Researcher: The target is the phosphocarrier protein HPr from Bacillota: MKSKIVEVKNATGLHARPASGFAKLATAQKCEVFLEKDGNKINAKSILGILTLAIGQGSKVTIITDGVNEEASLKELVDFVGQLED

The starting nanobody, numbered sequentially along its chain, is: EVQLVESGGGLVKPGGSLRLSCAASGFTISDYITAWFRQAPGKEREFVSAIFTNGSTNYADSVKGRFTISRDNAKNSLYLQMNSLRAEDTAVYYCAALLIRRDPSGRVVEDFYWGQGTLVTVSS

In silico complex, binder last:
């Protein structure tokens, strides 16, 4: 299991299109993928689950990968969040 | 059998209030993440509010300060208190629960179960 805390800096956060993009990327990973915010952990392969975390601009969230290829998967997911522009 | 039954929708003037209820059966509501979503005509279903198993709550920015999610574990029910309603709050409101299932291969799958919805119309 690997994890990293990231700050979400784009204006819309992980809502709507960014949430869909993150869920698609998470679903492509061979490992389990979770998001955690304020002690609440959800399966990141579910777009609707992601939305319940209400992740907005400035939020600090933990990305968690657990399983096959977890380190590479974590890097890819962290990079996705860091590259969000809107 | 898992069921979610919403009630409390109706016609209300701007600035008014409504309280939505969702009666859950077939599971214990406090054991799962539960939420309200809404769908306005011609739009996709959008997140409104969630309450987590530990009791913490989240809100969409468009409803913060006006809506309050709560639950009553004794009645196995979820609520949404909606104040300061606006025309843009007009939508069908859905109660949802994130339940755990196993697919045919034995993998654990999490998905939302939905109620049938209750219509809220905010209009003069």
């Amino acid at each position: 299991m690997k994890s990293k805390i990231v700050e979400v800096k784009n204006a819309t956060g992980l809502h709507a299109r960014p949430a869909s993009g993150f869920a698609k990327l998470a679903t492509a990973q061979k490992c389990e993928v979770f998001l955690e915010k304020d002690g609440n952990k959800i399966n990141a392969k579910s777009i609707l689950g992601i939305l319940t975390l209400a992740i907005g601009q400035g939020s600090k969230v933990t990305i968690i990968t657990d399983g096959v290829n977890e380190e590479a998967s974590l890097k890819e997911l962290v990079d996705f969040v860091g590259q969000l522009e809107d | 059998e898992v069921q979610l039954v919403e009630s409390g929708g109706g016609l209300v003037k701007p600035g008014g209030s409504l309280r939505l209820s969702c009666a859950a059966s077939g599971f214990t509501i406090s054991d799962y993440i539960t939420a309200w979503f809404r769908q306005a005509p011609g739009k996709e279903r959008e997140f409104v509010s969630a309450i987590f198993t530990n009791g913490s709550t989240n809100y969409a920015d468009s409803v913060k300060g006006r809506f309050t999610i709560s639950r009553d574990n004794a009645k196995n029910s979820l609520y949404l208190q909606m104040n300061s309603l606006r025309a843009e709050d007009t939508a069908v409101y859905y109660c949802a629960a994130l339940l755990i299932r196993r697919d045919p291969s034995g993998r654990v799958v999490e998905d939302f179960y939905w109620g049938q919805g209750t219509l809220v119309t905010v209009s003069s």

Modeller: All structures and shifts in binding discussed here are computed predictions, with no measurement to confirm them.

Researcher: How would binding to HPr shift if the binder took on F52W and P104G?

Modeller: It is predicted to weaken greatly. The binder's Phe52, in CDR2, rests against target Asn40, Thr52 and Leu53, while Pro104 in CDR3 has no stable contact. The variant cannot be placed reliably on HPr, so its contacts are unknown and this trial cannot apportion the loss. The starting design remains the template, the best design so far and the one on which each trial builds.

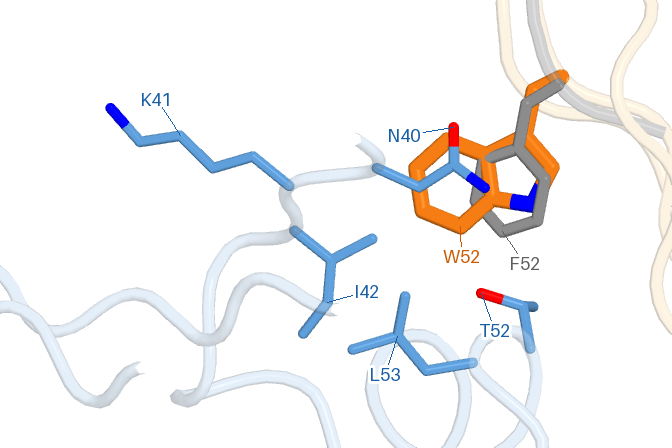
F52W beside target Asn40, Thr52 and Leu53, with the old side chain gray, the new one orange and target residues blue. These views use one predicted model apiece and draw its polar contacts as dashes; a bond that most other predictions lack is treated as absent in the text.

Researcher: Does a variant with A50N and N58D gain or lose affinity compared with the template?

Modeller: It loses a great deal of predicted affinity. In the template's CDR2, Ala50 touches target Thr52, and Asn58 hydrogen-bonds to the backbone of target Thr52 and Leu53 while lying against Ala54. No dependable pose emerges for the variant. Asparagine may crowd the space that alanine fills, and aspartate lacks the amide that lets asparagine donate hydrogen bonds, but both explanations are inferences.

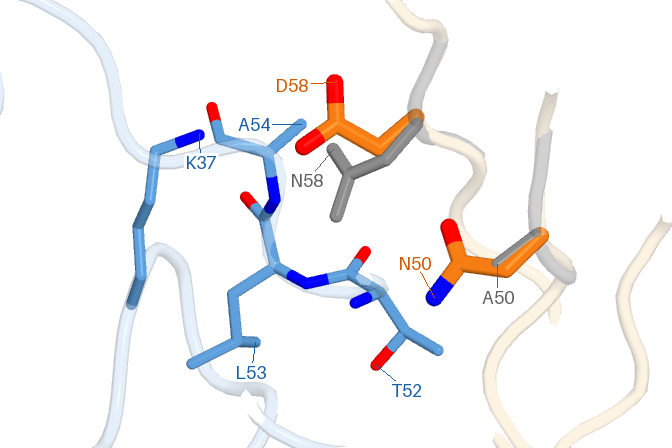
A50N and N58D, laid onto the template's pose, near target Thr52, Leu53 and Ala54.

Researcher: Summarise the binding consequence of F52W alone.

Modeller: Reduced binding is predicted. The pose is again uncertain, so the fate of the packing against target Asn40, Thr52 and Leu53 is unclear. The larger indole may fit this surface less well than a phenyl ring. The loss is smaller than with P104G included, suggesting that the glycine adds a cost in that pairing.

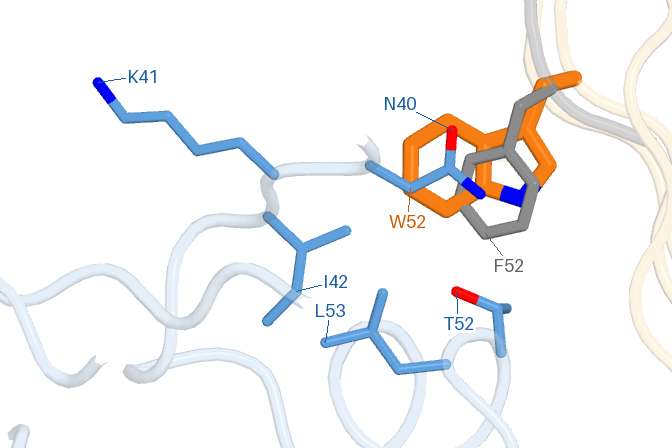
F52W near target Asn40, Ile42, Thr52 and Leu53.

Researcher: How would binding shift with E110D in CDR3?

Modeller: It is predicted to strengthen greatly. The binder's Glu110 only grazes target Asn43, whereas Asp110 sits against it and hydrogen-bonds to both Asn43 and Ser46. Binder Val108 also gains packing against target Glu32 and Asn43. The charge is unchanged, so the shorter side chain probably positions its carboxylate better for these polar partners. E110D joins the template.

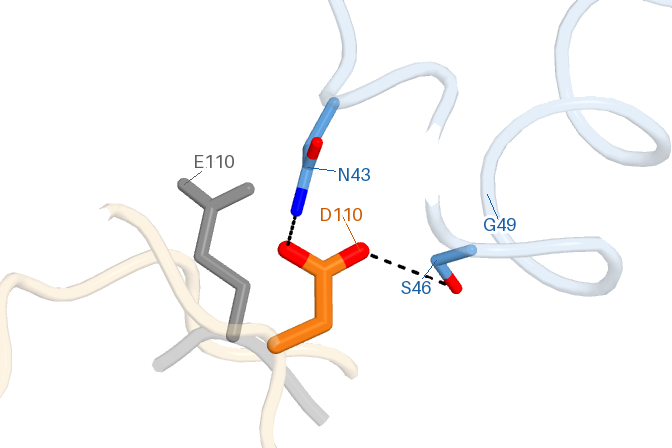
E110D beside target Asn43, Ser46 and Gly49.

Researcher: Does D110R gain or lose affinity against that template?

Modeller: It loses heavily in the prediction. Arg110 finds no lasting contact, so the hydrogen bonds to target Asn43 and Ser46 disappear, and binder Val108 loses its packing against target Phe34 and Asn43. A long, positive side chain seems unable to use this small polar site and may unsettle the neighbouring loop.

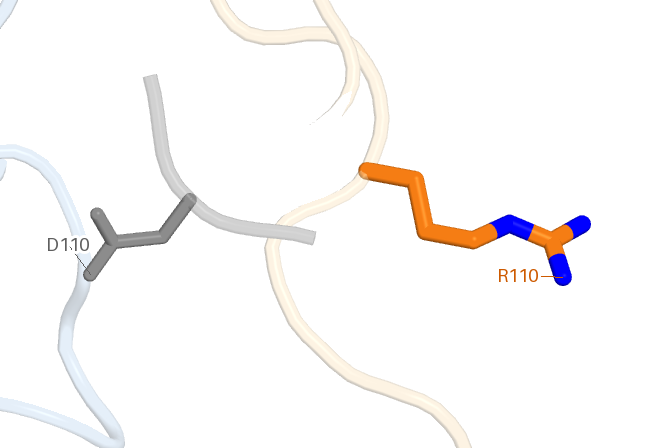
D110R, with the old binder laid onto the new pose and no target residue near enough to draw.

Researcher: What is the binding consequence of G106Y?

Modeller: Sharply reduced binding is predicted. Gly106 in CDR3 has no steady partner on HPr. Tyrosine reaches target Glu32, but binder Asp110 loses its hydrogen bond to target Asn43. Glycine may allow a loop shape that tyrosine disfavours, so an added contact can come at the expense of the surrounding fit.

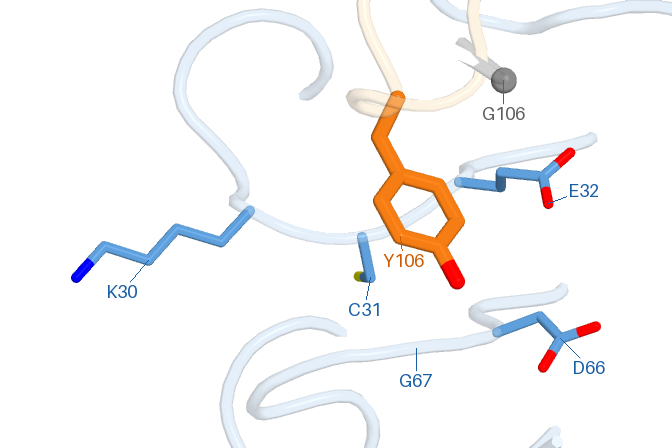
G106Y, with the old binder laid onto the new pose, near target Lys30, Glu32 and Asp66.

Researcher: How would binding shift if the binder took on F52W and N58V?

Modeller: It is expected to weaken greatly. The variant has no trustworthy pose from which to read contacts. Valine's side chain cannot replace the hydrogen bonds from binder Asn58 to the backbone of target Thr52 and Leu53, which plausibly compounds the cost of tryptophan at binder position 52.

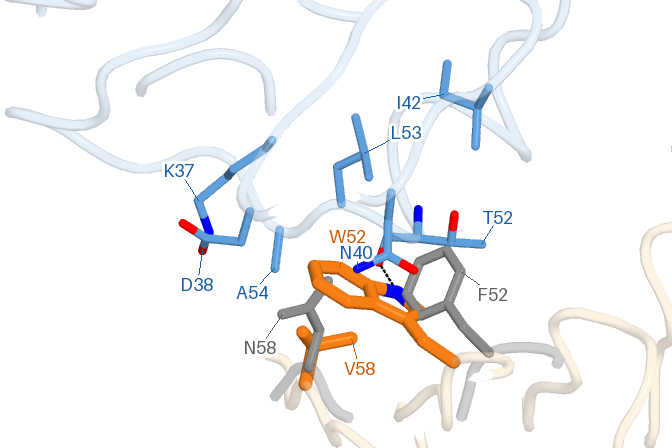
F52W and N58V near target Asn40, Thr52, Leu53 and Ala54.

Researcher: Explain whether I100M gains or loses affinity.

Modeller: It gains predicted affinity. Ile100 in CDR3 touches only target Ile42, while methionine keeps that contact and extends to Phe34 and Asn43. Binder Ile33 in CDR1 also comes to rest against target Thr52. The longer, unbranched side chain probably follows this partly hydrophobic surface more closely. I100M is carried forward.

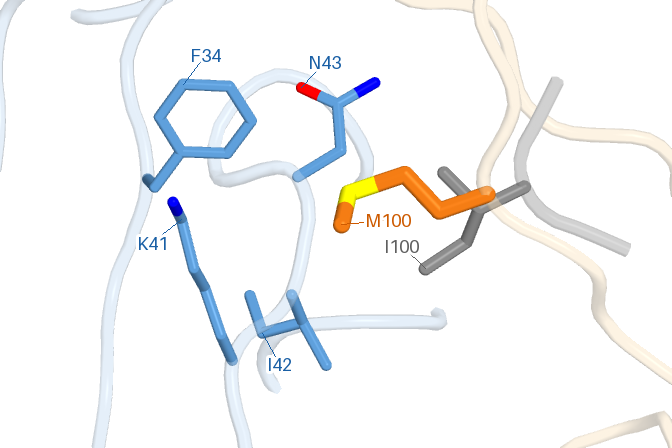
I100M beside target Phe34, Ile42 and Asn43.

Researcher: Summarise what T34M and F112Q together do to binding.

Modeller: Enhanced binding is predicted. Binder position 34, in CDR1, has no stable target contact before or after. In CDR3, Gln112 preserves phenylalanine's packing against target Leu48 and adds a hydrogen bond to Ser46, while binder Leu98 gains contact with that same leucine. Glutamine may suit this boundary between polar and nonpolar surface, but methionine could act within the nanobody, so neither earns sole credit. Both enter the template.

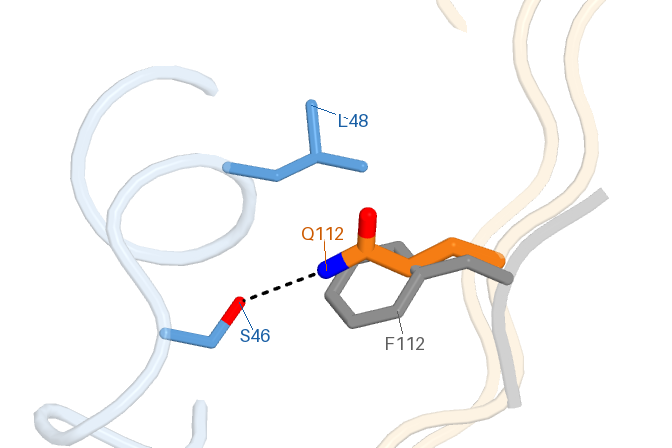
F112Q beside target Ser46 and Leu48.

Researcher: How would binding respond to V108S?

Modeller: It is predicted to weaken. Val108 in CDR3 makes a backbone hydrogen bond to target Glu32 and nestles against Glu32, Phe34 and Asn43. Serine keeps the backbone bond and adds another hydrogen bond to Glu32, but packs only against Phe34. The extra polar bond apparently fails to repay the loss of valine's nonpolar bulk.

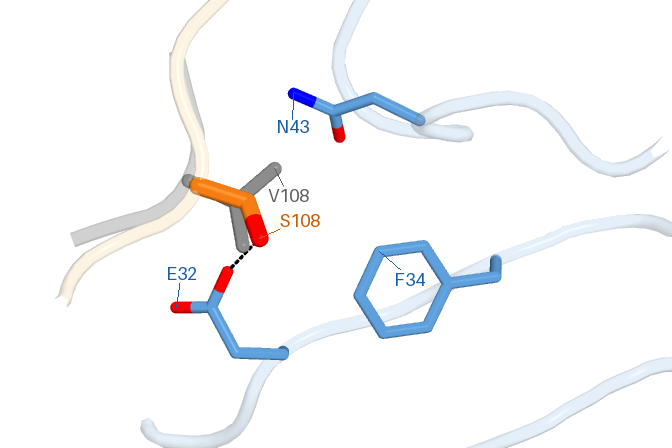
V108S beside target Glu32, Phe34 and Asn43.

Researcher: Does Q112K gain or lose affinity?

Modeller: Neither; predicted affinity is about the same, and the template keeps Gln112. Lysine gives up the hydrogen bond to target Ser46 but still lies against Leu48, presumably through its hydrocarbon stem. That suggests this hydrogen bond contributes little, and cautions against crediting it for the earlier gain.

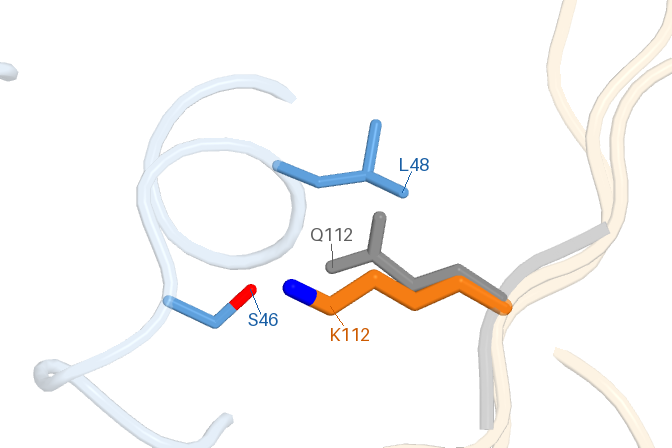
Q112K near target Ser46 and Leu48.

Researcher: What is the binding consequence of F52W with V108K?

Modeller: Greatly reduced binding is predicted. Binder Trp52 retains contact with target Asn40, Thr52 and Leu53 and adds Ile42. Binder Lys108 forms a salt bridge with target Glu32, but loses the backbone bond to it and the packing against Asn43. Hydrogen bonds from binder Asn54 to target Asn40 and from binder Gln112 to target Ser46 also vanish. The larger side chains may disturb more than their new contacts repay.

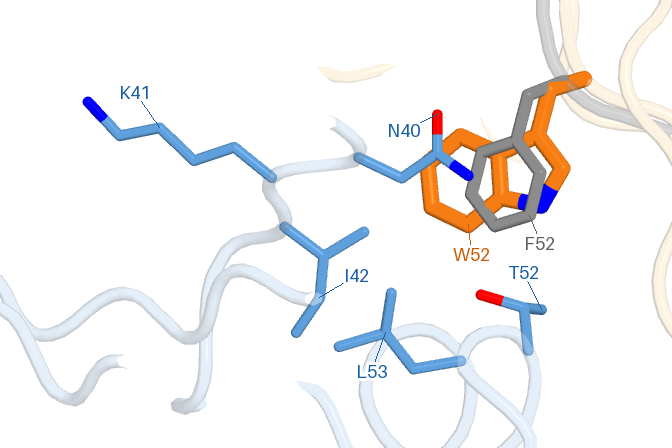
F52W among target Asn40, Ile42, Thr52 and Leu53.

Researcher: How would binding shift with S56E and V108L?

Modeller: It is expected to weaken. Glu56 in CDR2 hydrogen-bonds to target Asn40, as serine does. Binder Leu108 still touches target Glu32, Phe34 and Asn43 but lacks the backbone bond to Glu32. Elsewhere, binder Arg102 gains a salt bridge to target Glu32, and binder Gln112 loses its bond to target Ser46. Leucine may displace the loop, though its effect cannot be separated from that of S56E.

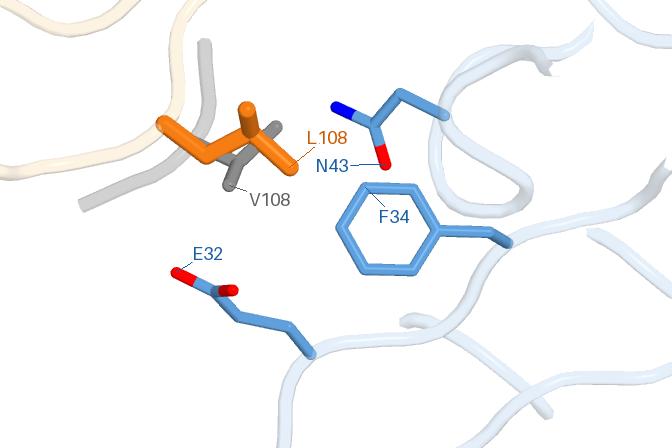
V108L beside target Glu32, Phe34 and Asn43.

Researcher: Does the variant with D31S and D110E gain or lose affinity?

Modeller: Neither; modelled affinity is roughly conserved, and the template stands. Binder position 31, in CDR1, makes no steady contact either way. Glu110 bonds to target Ser46 but not Asn43, and binder Gln112 loses its contacts with target Ser46 and Leu48. Given the large effect of E110D earlier, the contacts do not fully explain this. Glutamate now finds a hydrogen bond, which may help, and D31S could also contribute.

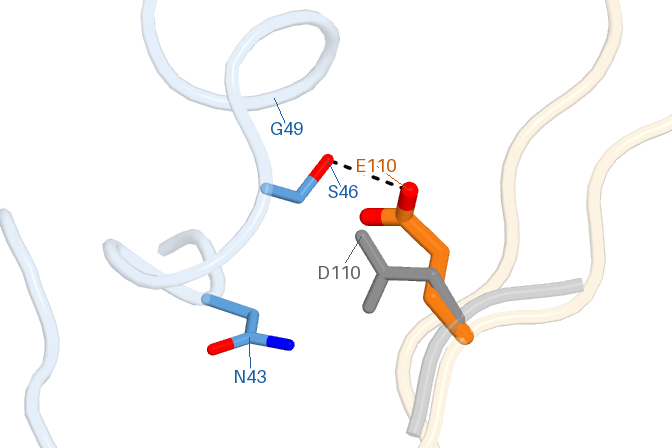
D110E near target Asn43, Ser46 and Gly49.

Researcher: Summarise the binding consequence of F52I with D110L.

Modeller: Much weaker binding is predicted. Binder Ile52 touches target Asn40 but no longer Thr52 or Leu53, while binder Leu110 rests against target Ser46 without aspartate's hydrogen bonds. Binder Val108 gains a backbone bond to target Asn43, yet binder Ser56 and Asn58 lose their bonds to target Asn40 and Leu53 respectively, and framework Phe37 leaves target Leu51. Both loops appear to lose their fit, with each substitution's share unknown.

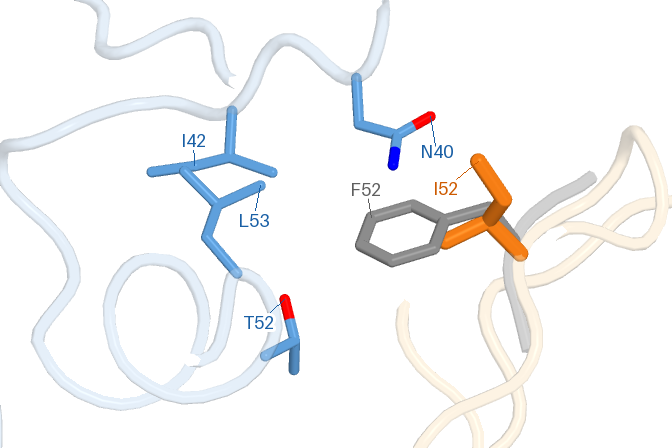
F52I near target Asn40, Thr52 and Leu53.

Researcher: How would binding shift if the binder took on F52S?

Modeller: It is predicted to weaken. Serine hydrogen-bonds to target Asn40 but gives up the ring's packing against Asn40, Thr52 and Leu53. Binder Asn58 trades its bond to the backbone of target Leu53 for simple contact, and binder Gln112 loses its bond to target Ser46. Since both serine and tryptophan fall short, phenylalanine's size and shape probably match this patch.

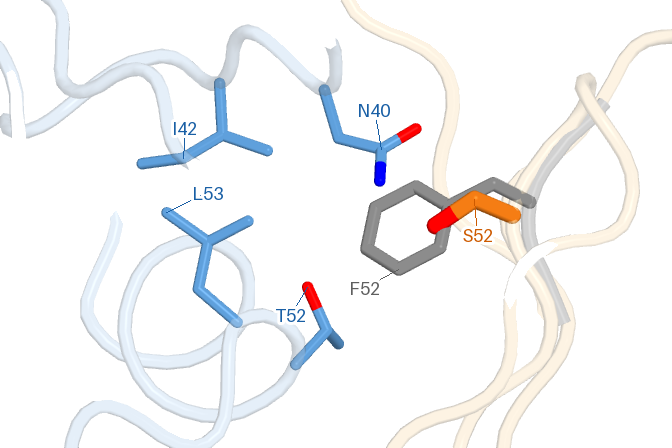
F52S near target Asn40, Ile42, Thr52 and Leu53.

Researcher: Explain whether D110T gains or loses affinity.

Modeller: Neither; predicted affinity holds about level, and Asp110 stays in the template. Threonine keeps a hydrogen bond to target Asn43 and lies against Ser46, although binder Gln112 loses its bond to that serine. Negative charge thus seems dispensable here, provided the side chain still hydrogen-bonds to this polar site.

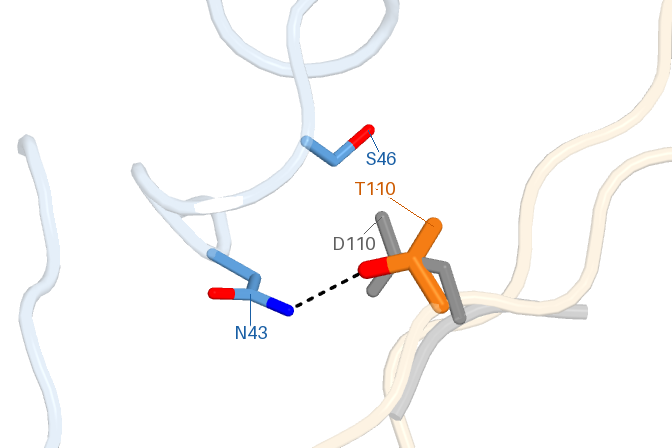
D110T beside target Asn43 and Ser46.

Researcher: What does L98V mean for binding?

Modeller: Essentially unaltered binding is predicted, so the template keeps Leu98. Both leucine and valine at this CDR3 position touch target Leu48, suggesting that either aliphatic side chain supplies enough hydrophobic surface.

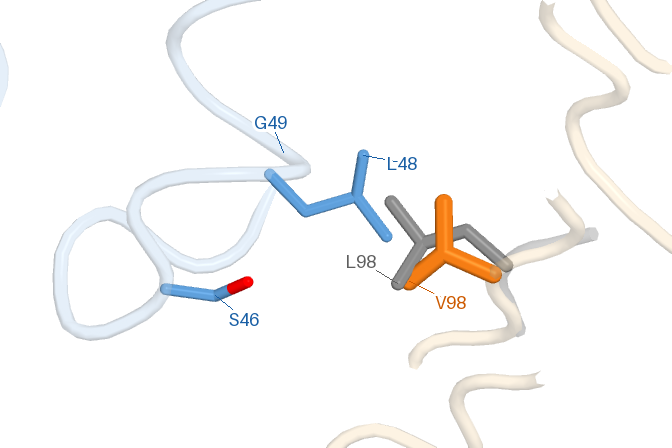
L98V near target Ser46, Leu48 and Gly49.

Researcher: How would binding shift with V108K alone?

Modeller: It is predicted to weaken greatly. Binder Lys108 makes backbone hydrogen bonds to target Glu32 and Asn43 and packs against Glu32 and Phe34, but no longer against Asn43. Binder Asp110 gains packing against target Ser46, while binder Met100 loses target Ile42. These mixed changes only partly explain so large a loss. Long, charged lysine may fit poorly where compact valine sits.

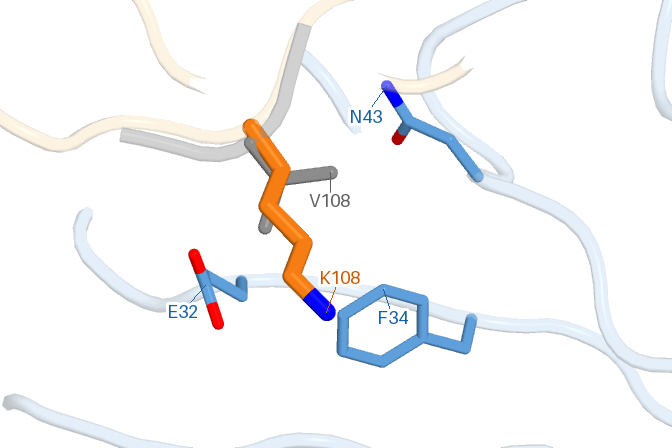
V108K beside target Glu32, Phe34 and Asn43.

Researcher: Which design comes out best overall?

Modeller: The template carrying T34M, I100M, E110D and F112Q, which has a confidently modelled interface and is predicted to bind far better than the start. Its sequence is: EVQLVESGGGLVKPGGSLRLSCAASGFTISDYIMAWFRQAPGKEREFVSAIFTNGSTNYADSVKGRFTISRDNAKNSLYLQMNSLRAEDTAVYYCAALLMRRDPSGRVVDDQYWGQGTLVTVSS

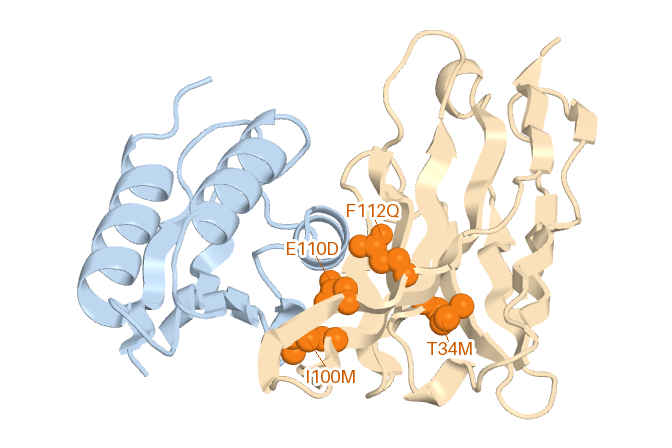
The whole final complex, with HPr pale blue, the binder pale orange and side chains that differ from the start as orange spheres.

Researcher: What does this target want from a binder?

Modeller: The predictions favor hydrophobic cover for the helical patch formed by target Leu48, Leu51 and Thr52. The binder provides it through framework Phe37, Phe47 and Trp114, helped by Ile33, Ala50 and Leu98, though the framework residues are not varied here. In CDR2, they favor phenylalanine at 52, with Asn54 and Ser56 bonding to target Asn40 and Asn58 to the backbone of target Thr52 and Leu53.

In CDR3, they favor flexible methionine at 100 and compact valine at 108 against the target strands bearing Phe34 and Asn43. Binder position 110 does best with a side chain that hydrogen-bonds to target Asn43 or Ser46, such as aspartate or threonine. There is latitude for leucine or valine at 98 and for glutamine or lysine at 112.

The predictions disfavor tryptophan or serine at binder position 52, tyrosine at 106, serine or lysine at 108, and arginine at 110. Replacing Asn58 also fares badly, though it is only tried alongside other substitutions. Across these trials, an added hydrogen bond or salt bridge is no assurance of better predicted binding when existing packing is lost.